Mutating a minibinder against a YlxR domain protein

The target was a YlxR domain-containing protein from Bacillota.

Target sequence: MPVKPKKIPMRMCLGCGEMKPKKELVRVVRSKEGEINLDLTGKKAGRGAYICADAECLKKARKGRKLEKSFACRIDDEIYDSMEKELSGNEQ

Starting binder sequence: MSEYEIYQIGEMFYESVREAILVGGPVETDAQFRYAMKKLKKMSPEQRKLFWEYVLMFYEEDLKNQ

Here is the predicted structure of the unmutated complex.
Amino acid sequence: MPVKPKKIPMRMCLGCGEMKPKKELVRVVRSKEGEINLDLTGKKAGRGAYICADAECLKKARKGRKLEKSFACRIDDEIYDSMEKELSGNEQ
Amino acid sequence: MSEYEIYQIGEMFYESVREAILVGGPVETDAQFRYAMKKLKKMSPEQRKLFWEYVLMFYEEDLKNQ
């Protein structure tokens, strides 16, 4: 396939609202089965939403229900708690 | 809006639609799709034409990779 000029894919962080290179963001995926997980490799199948690699941005998105609005589903507190814990460990 | 920005918005739009179709959910709720639509509404007719040409280009690239 012909190679196009290098353009960096951009996505909007649902926490801070800023457009950033996709590779600088953490993907939250909703699978076809409805499971919601962090996708640290970017390879999980499903609908993606994007957050800075910062638990603070996930907390902001949680407060505004940004993931739930984007995915059109409810997200249990346990799932949020798990994701926030995972991001805090990655910040170190 | 620059041609580079139109390209990026087109890629964001295309991928949000493709992912929604894949899992069978409503695309209109997707945050990236909604952001792209807000930008599309602000484009001139010439910019919108370029936007759709980029979206078609992404679709055609996917067809070639099947």

All structures and binding effects described here were predicted by computation, not measured.

Trial 1 changed the binder's E to M at position 19, in helix 1, and V to N at position 27, in the following loop. The pair was predicted to weaken binding greatly. E19 had formed a salt bridge with target R27 and a hydrogen bond to the G48 backbone, whereas methionine only lay against G46. Position 27 hardly reached the target either way, so the lost carboxylate was the likelier cause.

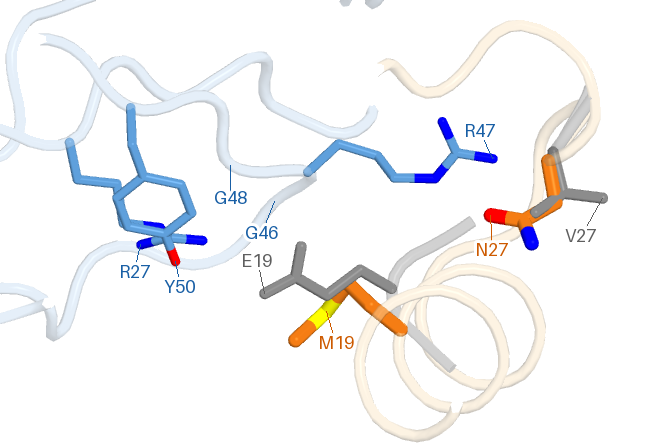
E to M at position 19 and V to N at position 27 near target R27, G46 and R47, with old side chains gray, new ones orange and target residues blue. Dashes in these pictures mark polar contacts in a single prediction; the text goes by what most predictions agree on, which may be fewer bonds.

Trial 2, D to T at loop position 30 and Q to I at position 32 in helix 2, was predicted to be very damaging. Threonine gave up a salt bridge with target R47. Isoleucine still rested on target R11 and Y50 but had no amide to hydrogen bond with the target's M12 backbone. Either loss could have mattered.

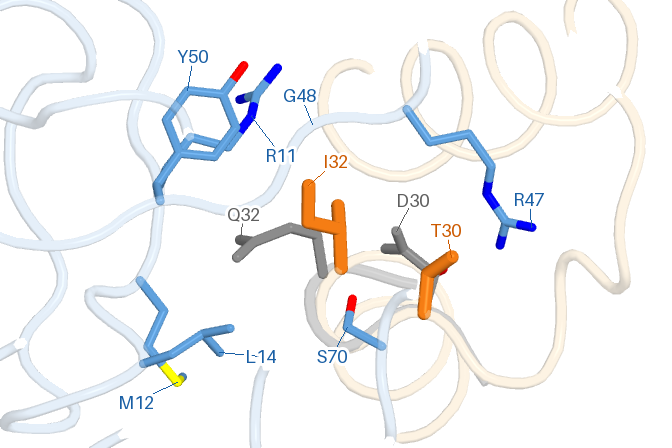
Q to I at position 32 and D to T at position 30, with target R11, M12, R47 and Y50.

In trial 3, helix 1 received E to L at position 11 and A to S at position 20, which were predicted to destabilize the complex severely. Leucine traded a salt bridge with target R11 for contact with P9, although binder E15 took over the bridge. Position 20 stayed marginal, while binder Y7, E19 and V23 each lost some packing, perhaps reflecting a shifted helix.

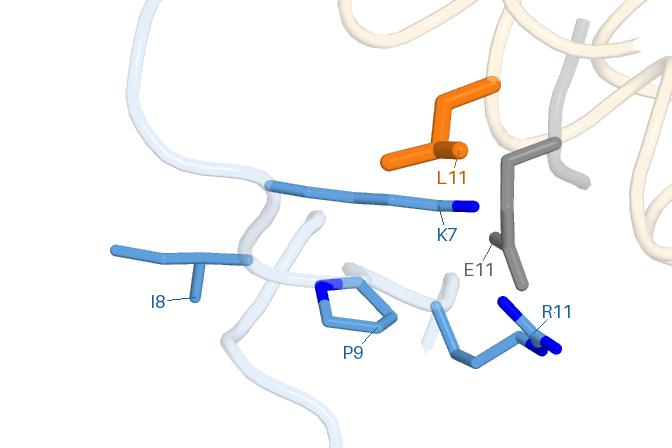
E to L at position 11, beside target P9 and R11.

Trial 4 combined E to Y at position 11 with A to S at position 31, in helix 2. Binding was predicted to weaken sharply. Tyrosine lay along target K7, I8 and P9 instead of pairing with R11, and serine added a hydrogen bond to target S70. Other contacts came and went without clearly explaining so large a decline.

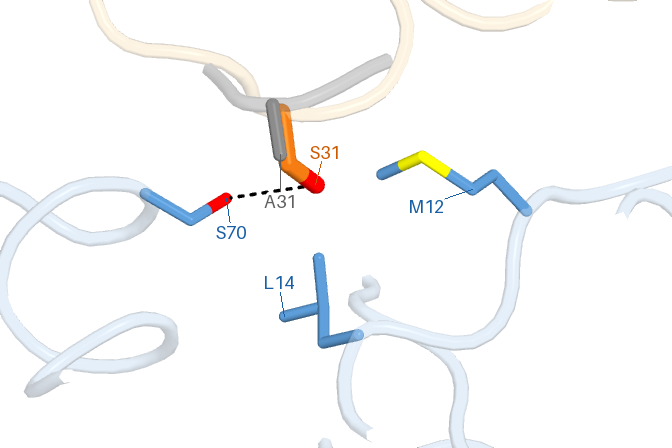
A to S at position 31, beside target L14 and S70.

Trial 5 made A to L at position 31 and E to D at position 61, in helix 3. These were predicted to be tolerated, without gain, and were not kept. Leucine preserved the backbone hydrogen bond to target S70 and the contact with L14 while reaching K66, suggesting room for a larger side chain. Position 61 lost only a glancing contact with target K4.

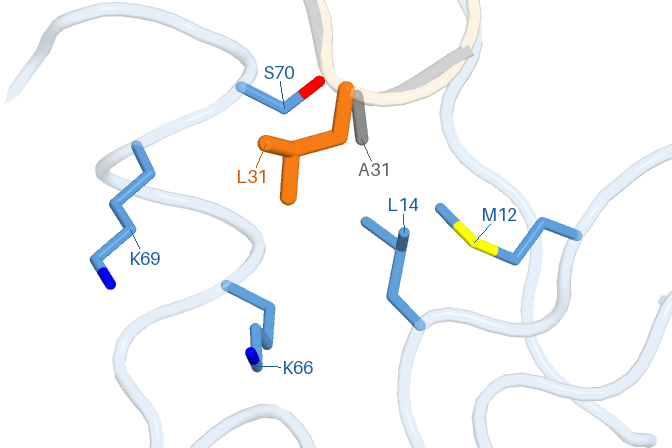
A to L at position 31, among target L14, K66 and S70.

Trial 6 altered the loop with T to Y at position 29 and D to Q at position 30, and was predicted to be severely damaging. T29 had hydrogen bonded to target R47 and the S70 backbone, and D30 had paired with that same arginine. Added bulk and lost charge may have disrupted this network, but the variant could not be placed reliably.

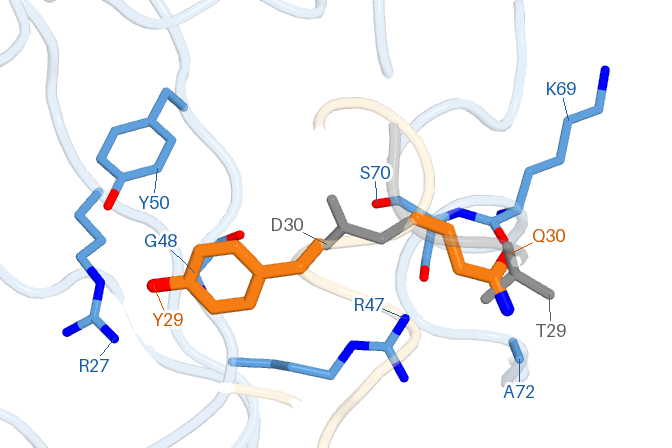
T to Y at position 29 and D to Q at position 30, laid onto the baseline pose near target R47 and S70.

In trial 7, A to S at position 31 and Q to L at position 32 were predicted to weaken binding. Serine again added a hydrogen bond to target S70. Leucine kept contact with target R11 but lost Y50 and the bond to the target's M12 backbone, a loss that plausibly outweighed the gain.

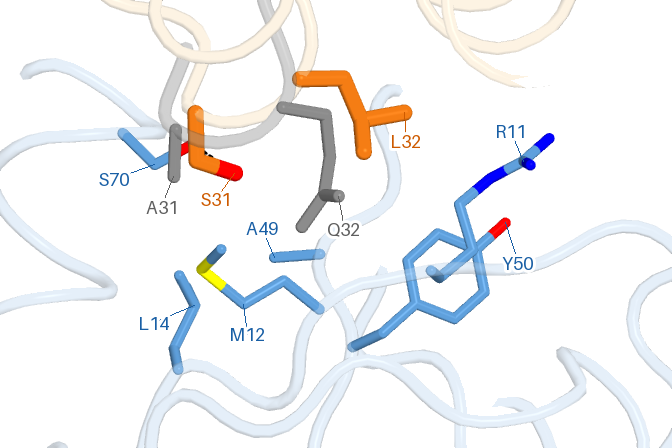
Q to L at position 32 and A to S at position 31, with target R11, M12, Y50 and S70.

Trial 8 paired E to S at position 11 with E to L at position 60, in helix 3. The pair was predicted to strengthen binding and became the baseline. In place of the salt bridge, S11 hydrogen bonded to target R11 through both backbone and side chain. Binder E15 paired with that arginine, and binder Q8 gained a bond to the target's M10 backbone. The small serine may have let helix 1 settle closer. L60 made no persistent contact, though its contribution was not isolated.

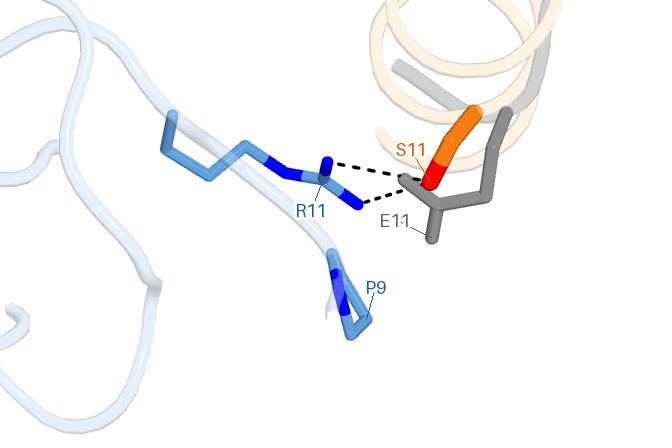
E to S at position 11, beside target P9 and R11.

Trial 9, E to D at position 3 and I to A at position 21, both in helix 1, was predicted to be neutral, and the baseline stood. Neither position engaged the target steadily before or after, and a new contact between binder Y4 and target M10 brought no evident benefit.

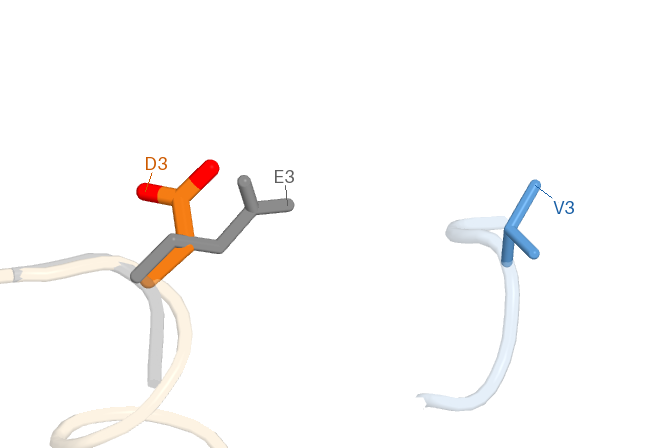
E to D at position 3, with target V3.

Trial 10 introduced Q to T at position 8 and V to I at position 17, also in helix 1. They were predicted to be advantageous and joined the baseline. Threonine gave up glutamine's contacts with target I8 and P9 but retained the packing and backbone bond at M10. Binder Y4 now lay against target I8 and M10 and bonded to the I8 backbone, possibly using space the shorter side chain had freed. I17 stayed off the interface, but an effect within the binder could not be excluded.

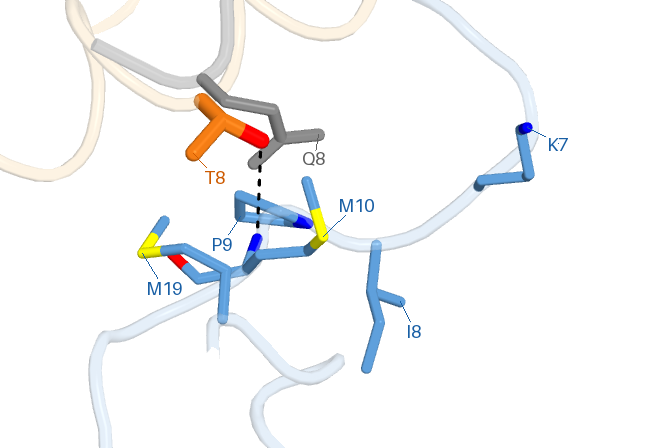
Q to T at position 8, along target I8, P9 and M10.

In trial 11, the binder's M to I at position 12, in helix 1, and Q to N at position 32 were predicted to be tolerated, leaving the baseline unchanged. Isoleucine held on to target R11 but lost M19. Asparagine maintained the hydrogen bond to the target's M12 backbone, suggesting that the amide mattered more than side chain length.

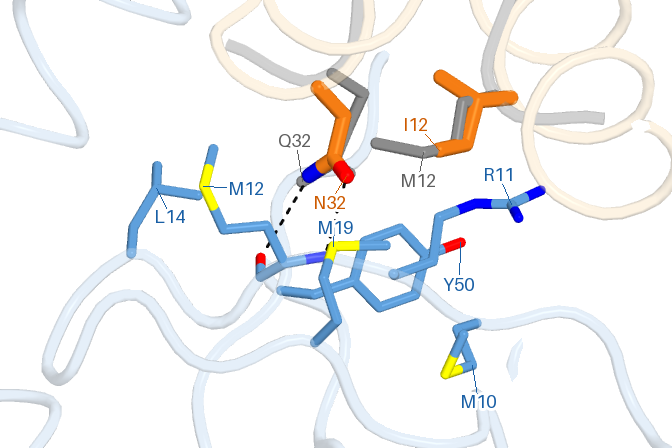
Q to N at position 32 and M to I at position 12, with target R11, M12 and M19.

Trial 12 brought T to Y at position 8 and Q to I at position 32, and was predicted to destabilize the complex greatly. No trustworthy pose emerged. The original residues had bonded to the target backbone at M10 and M12, respectively; tyrosine may have been too large for the first site, and isoleucine lacked a polar group for the second.

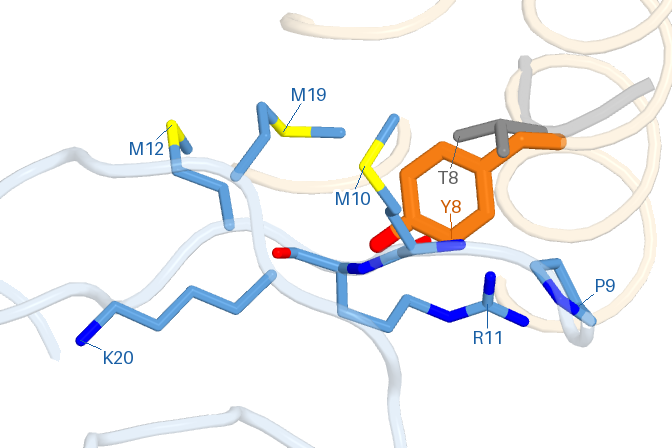
T to Y at position 8, laid onto the baseline pose near target P9, M10 and R11.

Trial 13 made Y to D at position 7, in helix 1, and Y to F at position 54, in helix 3. Together they were predicted to be damaging. Y7 had covered target K4, P5 and P9, while Y54 had contacted P2 and P5 and bonded to the V3 backbone. Neither replacement held a stable contact, and binder Y4 lost its hold on target I8 and M10. The tyrosines seemed to secure the target's proline-rich N-terminal stretch together.

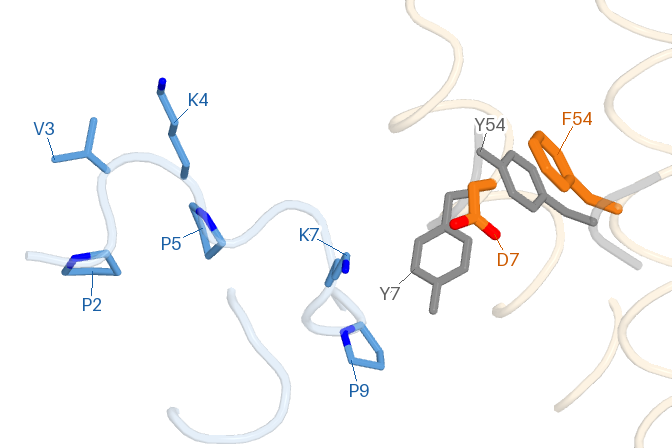
Y to D at position 7 and Y to F at position 54, with target P2, V3, P5 and P9.

In trial 14, Y to I at position 4 and S to K at position 11, both in helix 1, were predicted to weaken binding drastically. Isoleucine touched target P5 instead of K7, I8 and M10. Lysine lost serine's hydrogen bonds and only grazed target R11, whose like charge may have repelled it. Binder T8 also lost its bond to the target's M10 backbone.

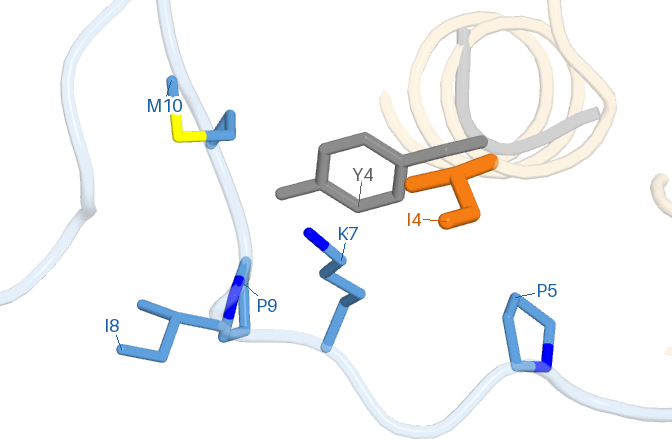
Y to I at position 4, near target P5, K7, I8 and M10.

Trial 15, Y to W at position 4 and Y to F at position 54, was predicted to destabilize the complex. Tryptophan still met target K7 and M10, and phenylalanine met P2 and P5, but the hydrogen bonds to the target backbone at I8 and V3 were gone. With much of the packing preserved, the missing hydroxyls were a likely cause.

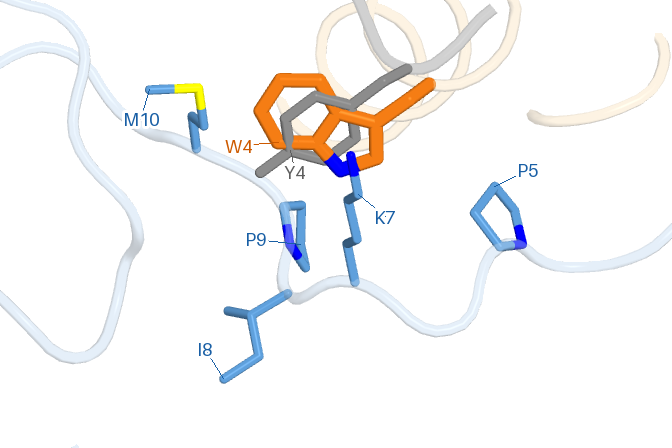
Y to W at position 4, near target K7, I8 and M10.

Trial 16 combined E to K at position 19 with Q to M at position 32. The mutations were predicted to be highly damaging, and the binder's placement was uncertain. Lysine would have put a positive charge where glutamate had paired with target R27, and methionine could not have replaced the amide's bond to the target's M12 backbone.

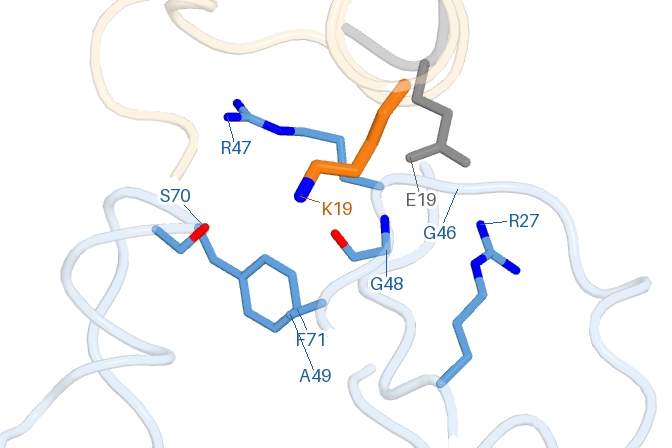
E to K at position 19, laid onto the baseline pose near target R27, R47 and G48.

With T to P at position 29 and Q to D at position 32, trial 17 was predicted to weaken binding severely. Both positions disengaged, losing the hydrogen bonds to target R47, S70 and M12, and the backbone of binder P26 let go of R47 too. Proline had no hydroxyl and may have reshaped the loop, while aspartate lacked the amide's hydrogen bond donor.

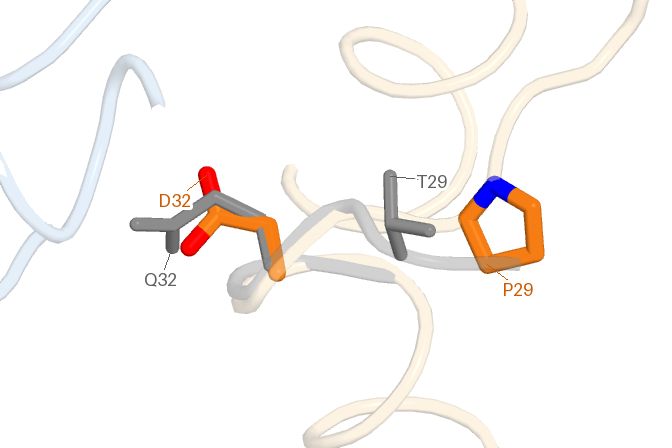
T to P at position 29 and Q to D at position 32, with the baseline binder laid onto the new pose.

Trial 18 made Y to D at position 4 and T to H at position 29, which were predicted to be damaging. Aspartate merely brushed target P5, giving up tyrosine's packing and its bond to the I8 backbone. Histidine stayed against target A72 but lost the bonds to R47 and S70. Both changes may have contributed.

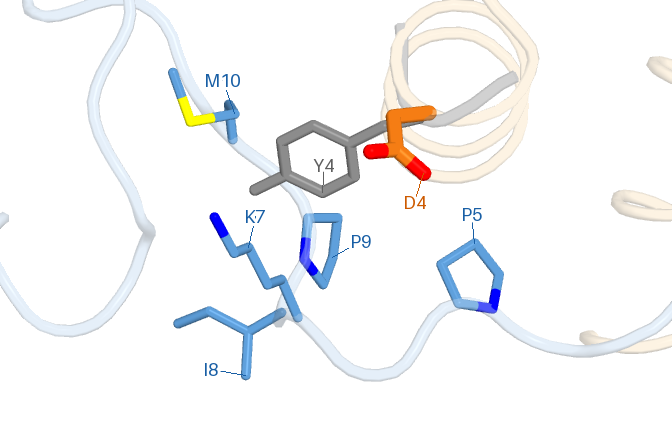
Y to D at position 4, near target P5, I8 and M10.

In trial 19, E to L at position 19 and V to D at position 27 were predicted to destabilize the complex greatly. Leucine left target R27 and G48 for contact with K43 and a backbone bond to G46. D27 gained a salt bridge with target R47, but binder V23 and P26 lost their contacts with that arginine. The new ion pair apparently could not replace the arrangement around E19.

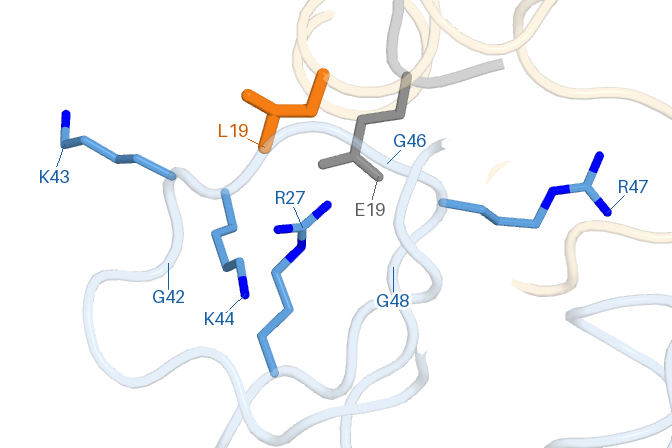
E to L at position 19, with target R27, K43, G46 and R47.

The best design was the baseline from trial 10, carrying Q to T at position 8, E to S at position 11, V to I at position 17 and E to L at position 60. Together these were predicted to strengthen binding greatly over the start, with a confidently modelled interface.

Final binder sequence: MSEYEIYTIGSMFYESIREAILVGGPVETDAQFRYAMKKLKKMSPEQRKLFWEYVLMFYLEDLKNQ

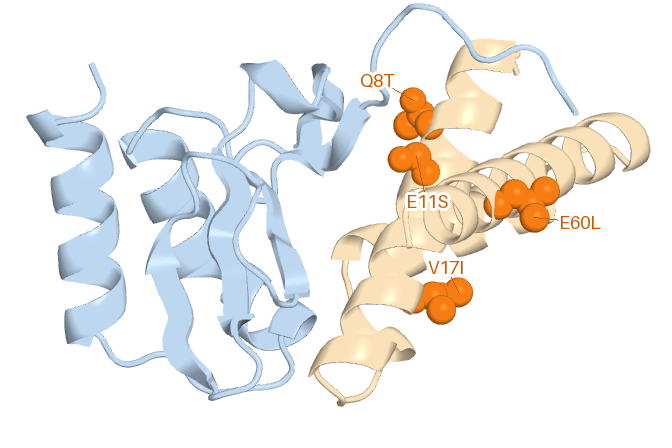
The final complex, with the target pale blue, the binder pale orange and side chains that differ from the start as orange spheres.

Overall, the predictions favored a binder that hydrogen bonded to the target's exposed backbone and placed acidic groups selectively. Along the target's N-terminal stretch, that meant tyrosines at binder positions 4, 7 and 54 and small hydroxyl side chains at 8 and 11. Further along, they favored binder E15 facing target R11 and K22, binder E19 facing target R27, threonine at 29 bridging target R47 and S70, and an amide at 32 for the target's M12 backbone. Binder positions 3, 12, 21, 31 and 61 accepted some change.

Because mutations came in pairs, these individual preferences remained inferences. The predictions argued against hydrophobic or positive residues at binder positions 11 and 19, a bulky ring at 8, replacing T29, removing the amide at 32, and losing the tyrosine hydroxyls at 4 and 54.